Mutating a minibinder against a PqqD family protein

The target is a PqqD family protein: MSQIASFYLLKDGQRQELSNGDCSGAVYMAIWDWCESELDLDVRFPAPQTENTLDCALLEGELASELLATLREQSLPELAAEIAADWELPTEAVQSGLETLRSHLELVQSDAALLYEMT

The starting binder is a 90-residue helical miniprotein: KRISFEEFLEHLAEGMKRVLGMSEGEIRAVLEENRKRFEFTHRNYLRNGNYSLTYRLLARTFNPVLKKFSKAKRTAFRKYLRDFVAWLMQ

Folding the sequences together gives this model.
Amino acid sequence: MSQIASFYLLKDGQRQELSNGDCSGAVYMAIWDWCESELDLDVRFPAPQTENTLDCALLEGELASELLATLREQSLPELAAEIAADWELPTEAVQSGLETLRSHLELVQSDAALLYEMT
Amino acid sequence: KRISFEEFLEHLAEGMKRVLGMSEGEIRAVLEENRKRFEFTHRNYLRNGNYSLTYRLLARTFNPVLKKFSKAKRTAFRKYLRDFVAWLMQ
């Protein structure tokens, strides 16, 4: 099944679409897998209410701040190489995804959130 | 592919045995401790057929189990999960 990665800034009751950096869903799958497995960050998604659950991530508050700080402290080319090797993806694609995510997280203020969805 | 829950668990058990070298008793404990999460993942895959979500749910269930294994084994097992989920989606 073909899947599309989307980002939205949630602010003032509105959803503002953000770029996915022309990165594939596989790139963001690899990035989230790294966040959850190597950082022990619980990139929250809606709790299952029925058998219909979307693949998403909601980044706000301390979680968003912690991830942003981590991405600012890392060498993104080196991190991208590590992630890309595990997933057999091009390093530059993973780097572009990491840079896109970092840029989006810089927009998350105390009253905003970053929503990621893959459909 | 549409496989039964028992068959779904058999594929997970094979990975734990072959890739992680776990004993049959260790495998049974993991499957029993996480049975409800595996049931949810199985129902979700049958209903939605979503590769990314199915892999993510499995990976999250196994992350605590994987912490005691080397990076090489963790990487290999996560690849086994990705391949298994890809096979499910065919």

The site is rich in acidic residues, including the target's Asp33, Glu36, Glu38, Glu82 and Asp86 on helices and Asp55 in a loop. The target's Met29, Phe45, Leu54 and Trp87 add nonpolar surface. The binder meets it mainly with its third and fourth helices. The structures and binding effects described here may be plausible, but all are computed rather than measured. Each variant is built from, and compared with, the best design so far, called the incumbent.

The first variant puts serine in place of Asn50, arginine in place of Ala59 and lysine in place of Thr75. As far as predicted binding goes, the combination is beneficial. Ala59, on helix 3, only grazes target Asp33, whereas arginine reaches far enough to form salt bridges with target Asp33 and Glu36. On helix 4, Lys75 keeps threonine's packing against target Asp86 and adds salt bridges to it and target Glu82. Ser50 preserves a loop hydrogen bond to target Gln3. The new charge pairs plausibly help, though their effects cannot be separated. This becomes the incumbent.

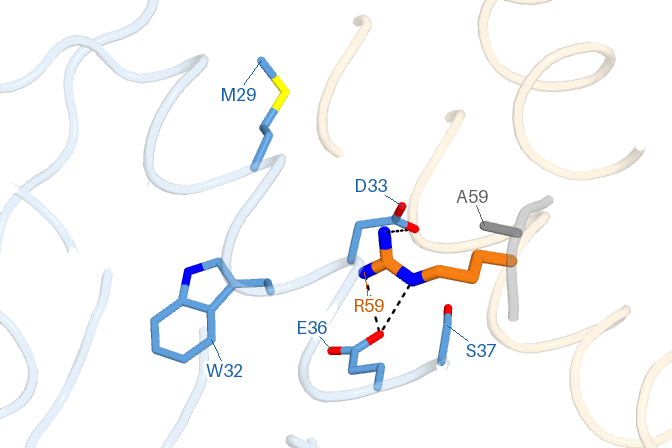
Arginine (orange) replaces Ala59 (gray), with target residues including Asp33 and Glu36 in blue. Here and below, any dashes link polar atoms that lie close in one sampled model; a bond that most other predictions lack is treated as absent in the text.

Next come arginine in place of His11, phenylalanine in place of Tyr51 and glutamate in place of Ala72. On this prediction, they would make binding much weaker. Phe51 keeps tyrosine's contact with target Met29, loses target Met1 and gains a backbone hydrogen bond to target Gln3. Binder Asn63 loses its bond to the backbone of target Glu36. Positions 11 and 72 make no lasting contact, and these small differences do not explain the drop.

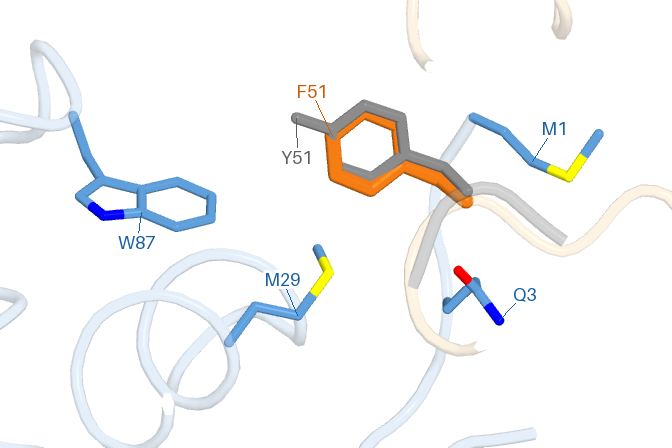
Phenylalanine replaces Tyr51, with target Met1, Gln3, Met29 and Trp87.

Phenylalanine in place of Tyr51, with threonine in place of Ser52, makes modelled binding much weaker. No reliable complex emerges. In the incumbent, Ser52 sits against target Met29 and hydrogen bonds to target Gln3 and Asp55, so threonine's extra methyl group may crowd a snug spot.

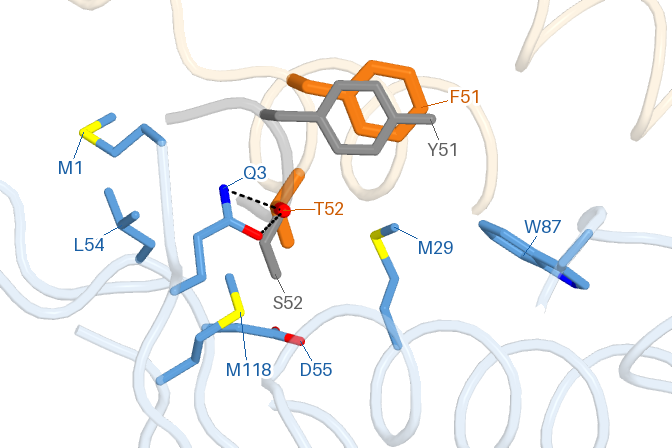
Threonine replaces Ser52 and phenylalanine Tyr51, with target Gln3, Met29 and Asp55.

Glutamine in place of Asn44 and tyrosine in place of Phe69: a probable improvement in computed binding. Asn44, on helix 2, only brushes target Thr53, while the longer glutamine rests against target Leu54. Binder Leu53 also gains contact with that leucine, and binder Asn63 gains a hydrogen bond to target Ser37. Loop position 69 stays off the interface. A closer fit may account for the gain, and both mutations carry forward.

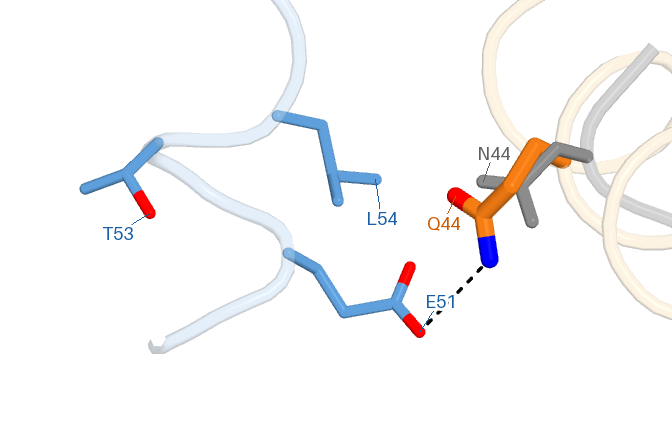
Glutamine replaces Asn44, with target Glu51, Thr53 and Leu54.

With methionine in place of Tyr51, leucine in place of Asn63 and tyrosine in place of Lys75, binding drops sharply, per the model. The binder has no convincing placement. Leucine cannot make Asn63's side-chain hydrogen bonds, tyrosine lacks the charge for Lys75's salt bridges, and position 51 loses its ring against target Met29. Any of these could matter.

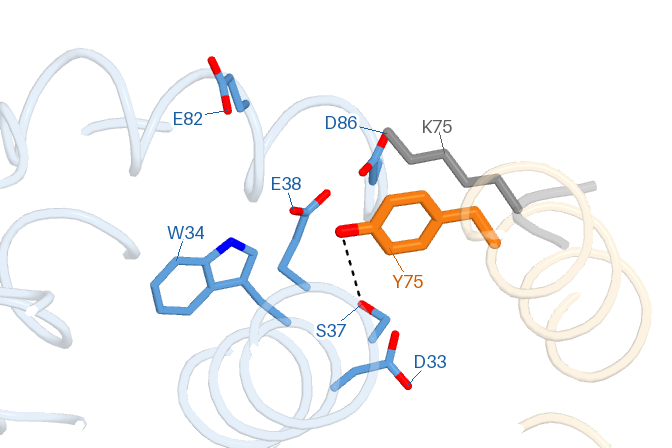
Tyrosine replaces Lys75, with target Glu82 and Asp86.

Phenylalanine in place of Tyr55, isoleucine in place of Lys75 and methionine in place of Arg82 are together highly detrimental to predicted binding. The complex is uncertain, but the incumbent shows what is at stake. Tyr55 hydrogen bonds to target Asp33, Arg82 forms a salt bridge with the same residue, and Lys75 pairs with target Glu82 and Asp86. Nonpolar replacements probably leave these acids short of partners.

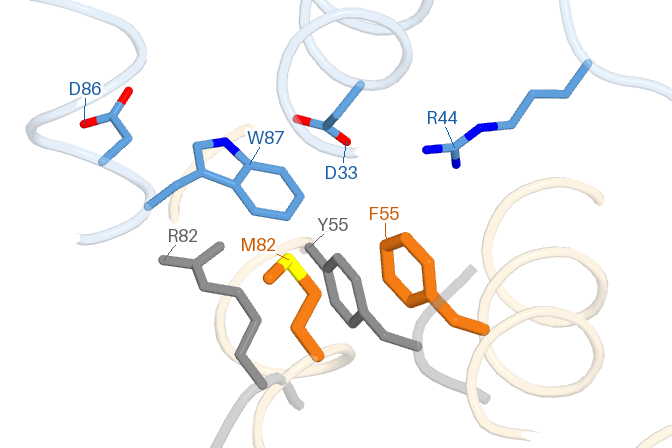
Methionine replaces Arg82 and phenylalanine Tyr55, with target Asp33, Asp86 and Trp87.

Another variant has phenylalanine in place of Tyr51, leucine in place of Val65 and glutamate in place of Ala76. On this prediction, binding would be stronger. Where tyrosine lies against target Met29, Phe51 also reaches target Trp87, a natural partner for a nonpolar ring. Positions 65 and 76 have no persistent target contact but could act through the fold. All three mutations join the incumbent. Since Phe51 is tolerated here, its earlier setbacks may reflect its companion mutations or the different background.

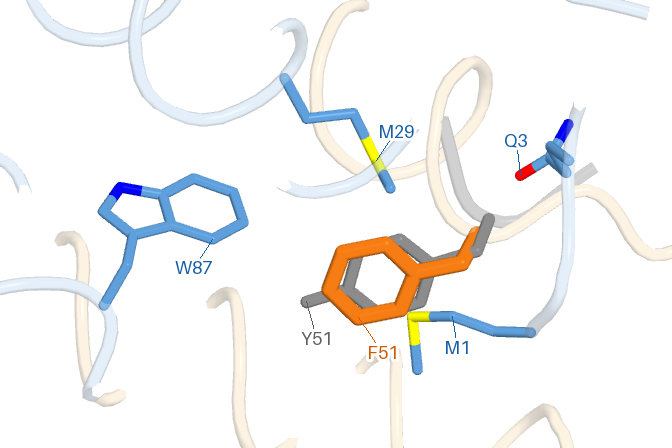
Phenylalanine replaces Tyr51, with target Gln3, Met29 and Trp87.

Arginine in place of Leu53, lysine in place of Arg59 and aspartate in place of Arg82 make computed binding far weaker. No dependable arrangement appears. Leu53 had packed against target Leu54 and Asp55. Lysine keeps Arg59's charge but lacks the broad tip suited to spanning neighboring acids, and Asp82 would probably repel target Asp33.

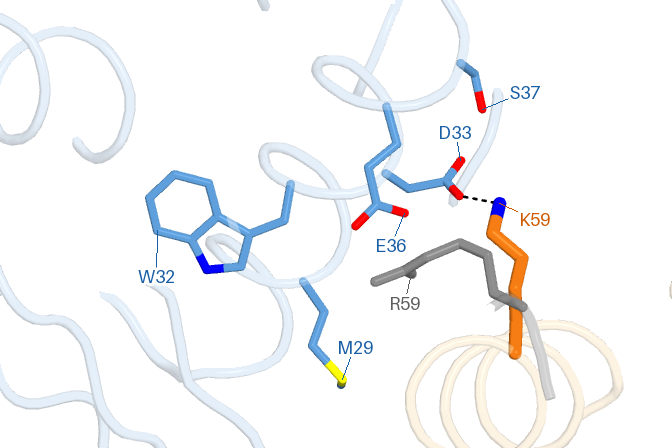
Lysine replaces Arg59, with target Asp33 and Glu36.

Asparagine in place of both Leu53 and Tyr55, with tryptophan in place of Arg82: a probable severe impairment, as modelled. The docking is again unresolved. Small, polar asparagines would likely forfeit packing against target Leu54 and Trp87, and tryptophan cannot replace the salt bridge to target Asp33.

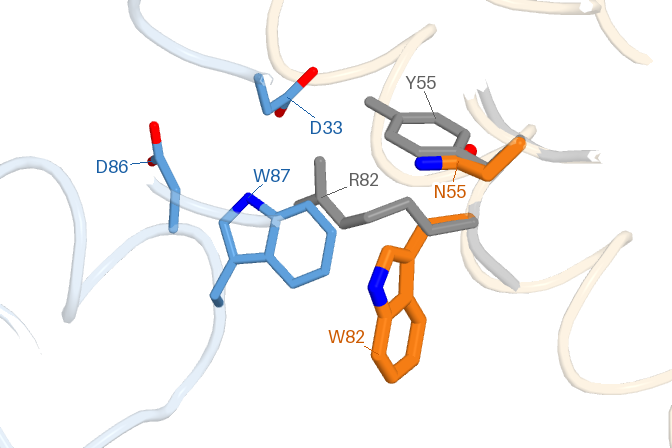
Tryptophan replaces Arg82 and asparagine Tyr55, overlaid on the earlier pose with target Asp33, Asp86 and Trp87.

With proline in place of Phe51 and asparagine in place of Lys75, predicted binding falls steeply. The binder sits differently, and neither new residue holds the target. Losing the ring against target Met29 and Trp87, along with the salt bridges to target Glu82 and Asp86, may loosen both contact helices.

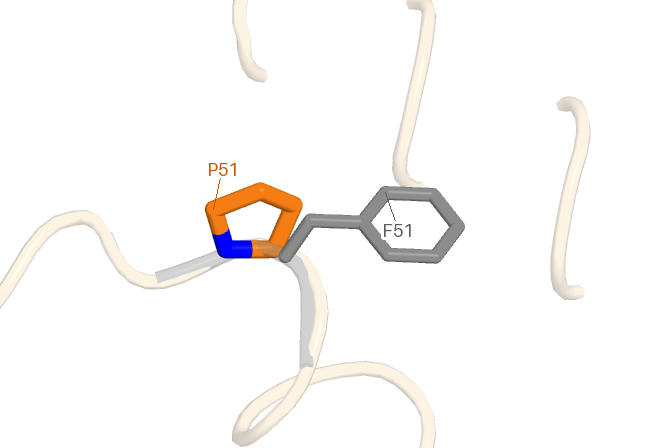
Proline replaces Phe51, with the old binder overlaid on the new pose and no target residue near enough to draw.

Aspartate in place of both Phe51 and Lys67, with phenylalanine in place of Leu57, is strongly detrimental to expected binding. No clear binding mode remains. Asp51 would put charge against a nonpolar patch, and Asp67 would face target Asp40, formerly lysine's salt-bridge partner. Leu57 has no stable target contact to lose.

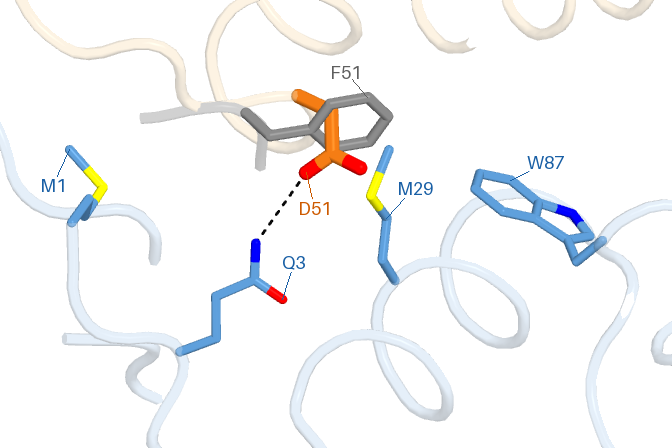
Aspartate replaces Phe51, with target Met29 and Trp87.

Glutamate in place of Phe51 and arginine in place of Ser52 would, on this prediction, make binding much weaker. The binder shifts, its Glu51 finds no partner, and Arg52 merely skims the surface around target Met29, without serine's hydrogen bonds. Binder Tyr55 lets go of target Asp33. Binder Arg43 gains a salt bridge to target Glu51, but binder Arg37 approaches the like charge of target Arg44. Long charged side chains seem a poor fit at the start of helix 3.

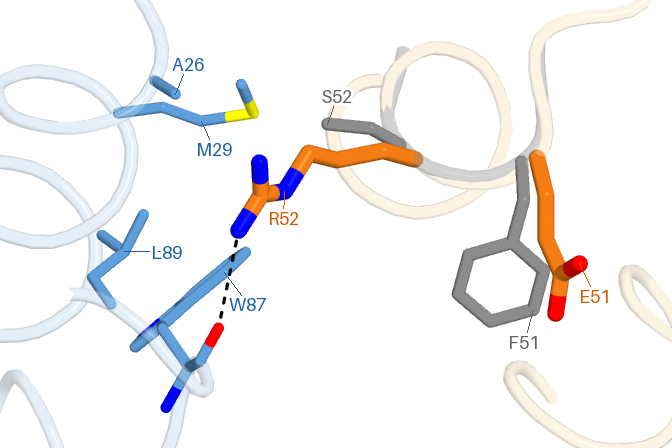
Arginine replaces Ser52 and glutamate Phe51, with the old binder overlaid on the new pose beside target Ala26, Met29, Trp87 and Leu89.

Leucine in place of Arg60, proline in place of Arg78 and alanine in place of Arg82 make modelled binding far weaker. The binder cannot be placed reliably. These arginines had paired with target Asp42, Glu38 and Asp33, respectively, and proline may also disrupt helix 4.

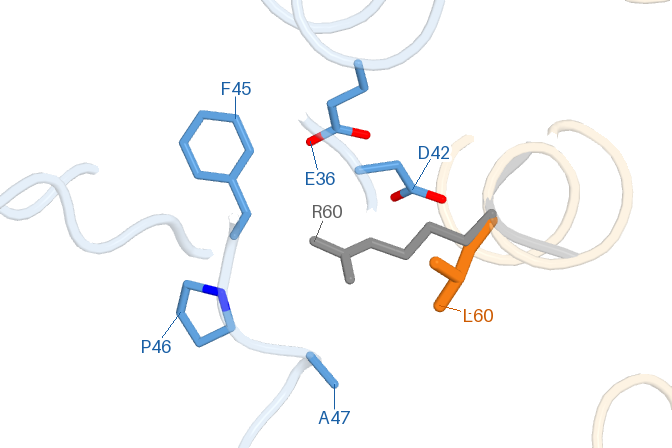
Leucine replaces Arg60, overlaid on the earlier pose with target Asp42 and Phe45.

Tryptophan in place of Phe51 and valine in place of Arg56: a probable large loss of predicted binding. No trustworthy complex results. Arg56 bridges target Glu36 and Asp55 and hydrogen bonds to the backbone of target Cys56, none of which valine's side chain can do. Tryptophan's bulk may add to the trouble.

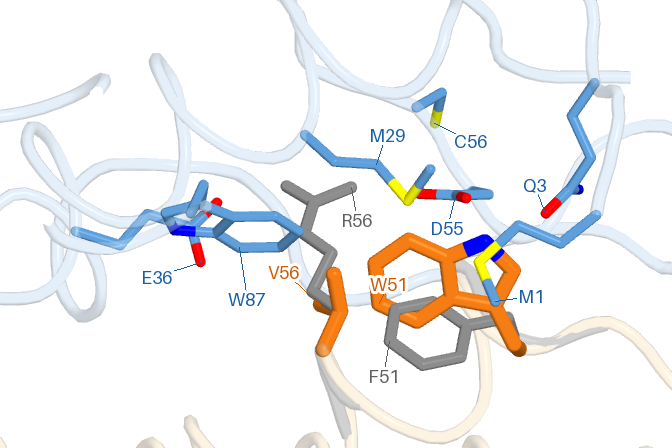
Valine replaces Arg56 and tryptophan Phe51, overlaid on the earlier pose with target Met29, Glu36, Asp55 and Trp87.

With leucine in place of Phe51 and tyrosine in place of Arg60, binding drops heavily, per the model. Leu51 retains target Met29 but loses target Trp87, and Tyr60 keeps none of arginine's hold on target Asp42 and Phe45. The binder shifts so that its Leu57 meets target Phe45, while its Arg59 loses the salt bridge to target Glu36. The damage appears to spread beyond the mutated positions.

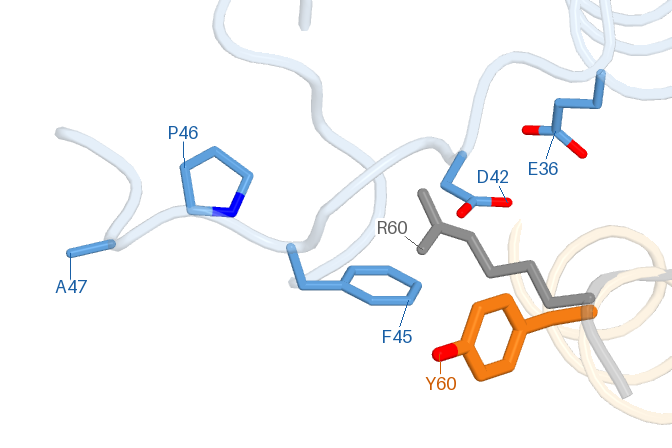
Tyrosine replaces Arg60, with target Glu36, Asp42 and Phe45.

Isoleucine in place of Gln44, tyrosine in place of Arg56 and arginine in place of Asn63 are very detrimental as far as predicted binding goes. The bound position is unclear. Gln44 has only light contact with target Leu54 in the incumbent, so losing Arg56's salt bridges or Asn63's hydrogen bonds seems the likelier cause.

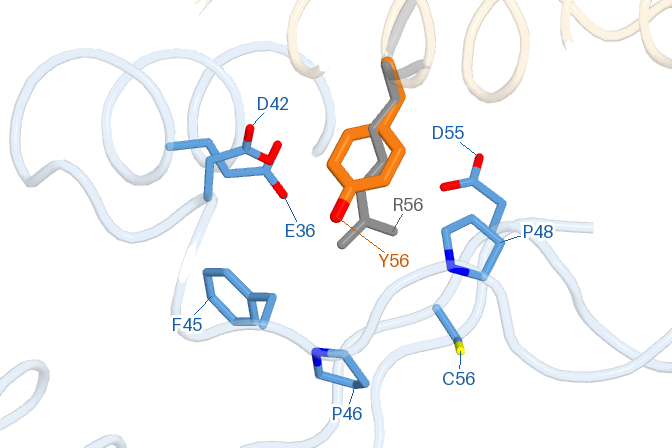
Tyrosine replaces Arg56, overlaid on the earlier pose with target Glu36, Asp55 and Cys56.

The best design is the seventh variant, which carries Gln44, Ser50, Phe51, Arg59, Leu65, Tyr69, Lys75 and Glu76. It is predicted to bind far better than the start, with a confidently modelled interface.

Its sequence is: KRISFEEFLEHLAEGMKRVLGMSEGEIRAVLEENRKRFEFTHRQYLRNGSFSLTYRLLRRTFNPLLKKYSKAKRKEFRKYLRDFVAWLMQ

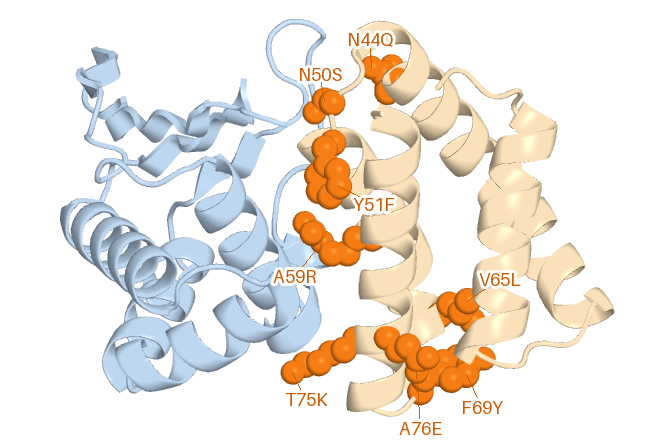
The final complex, with the target pale blue, the binder pale orange and the mutated side chains as orange spheres.

The predictions favor a binder that answers this target's acids with well-placed positive charges. On helix 3, that means arginines at 56, 59 and 60, facing target Asp55, Glu36, Asp33 and Asp42, and Lys67 facing target Asp40. On helix 4, Lys71, Lys75, Arg78 and Arg82 cover target Glu82, Asp86, Glu38 and Asp33. Around these charges, the favored binder has Phe51 against target Met29 and Trp87, a small hydrogen-bonding serine at 52 and a nonpolar leucine at 53. Its Tyr55 offers both a ring and a hydroxyl, and its Asn63 a compact polar group.

Every variant changes several residues, so these preferences are inferences. With that caveat, the predictions argue against removing or reversing the interface's positive charges, enlarging Ser52, putting an acid at position 51, or introducing proline into the contact helices.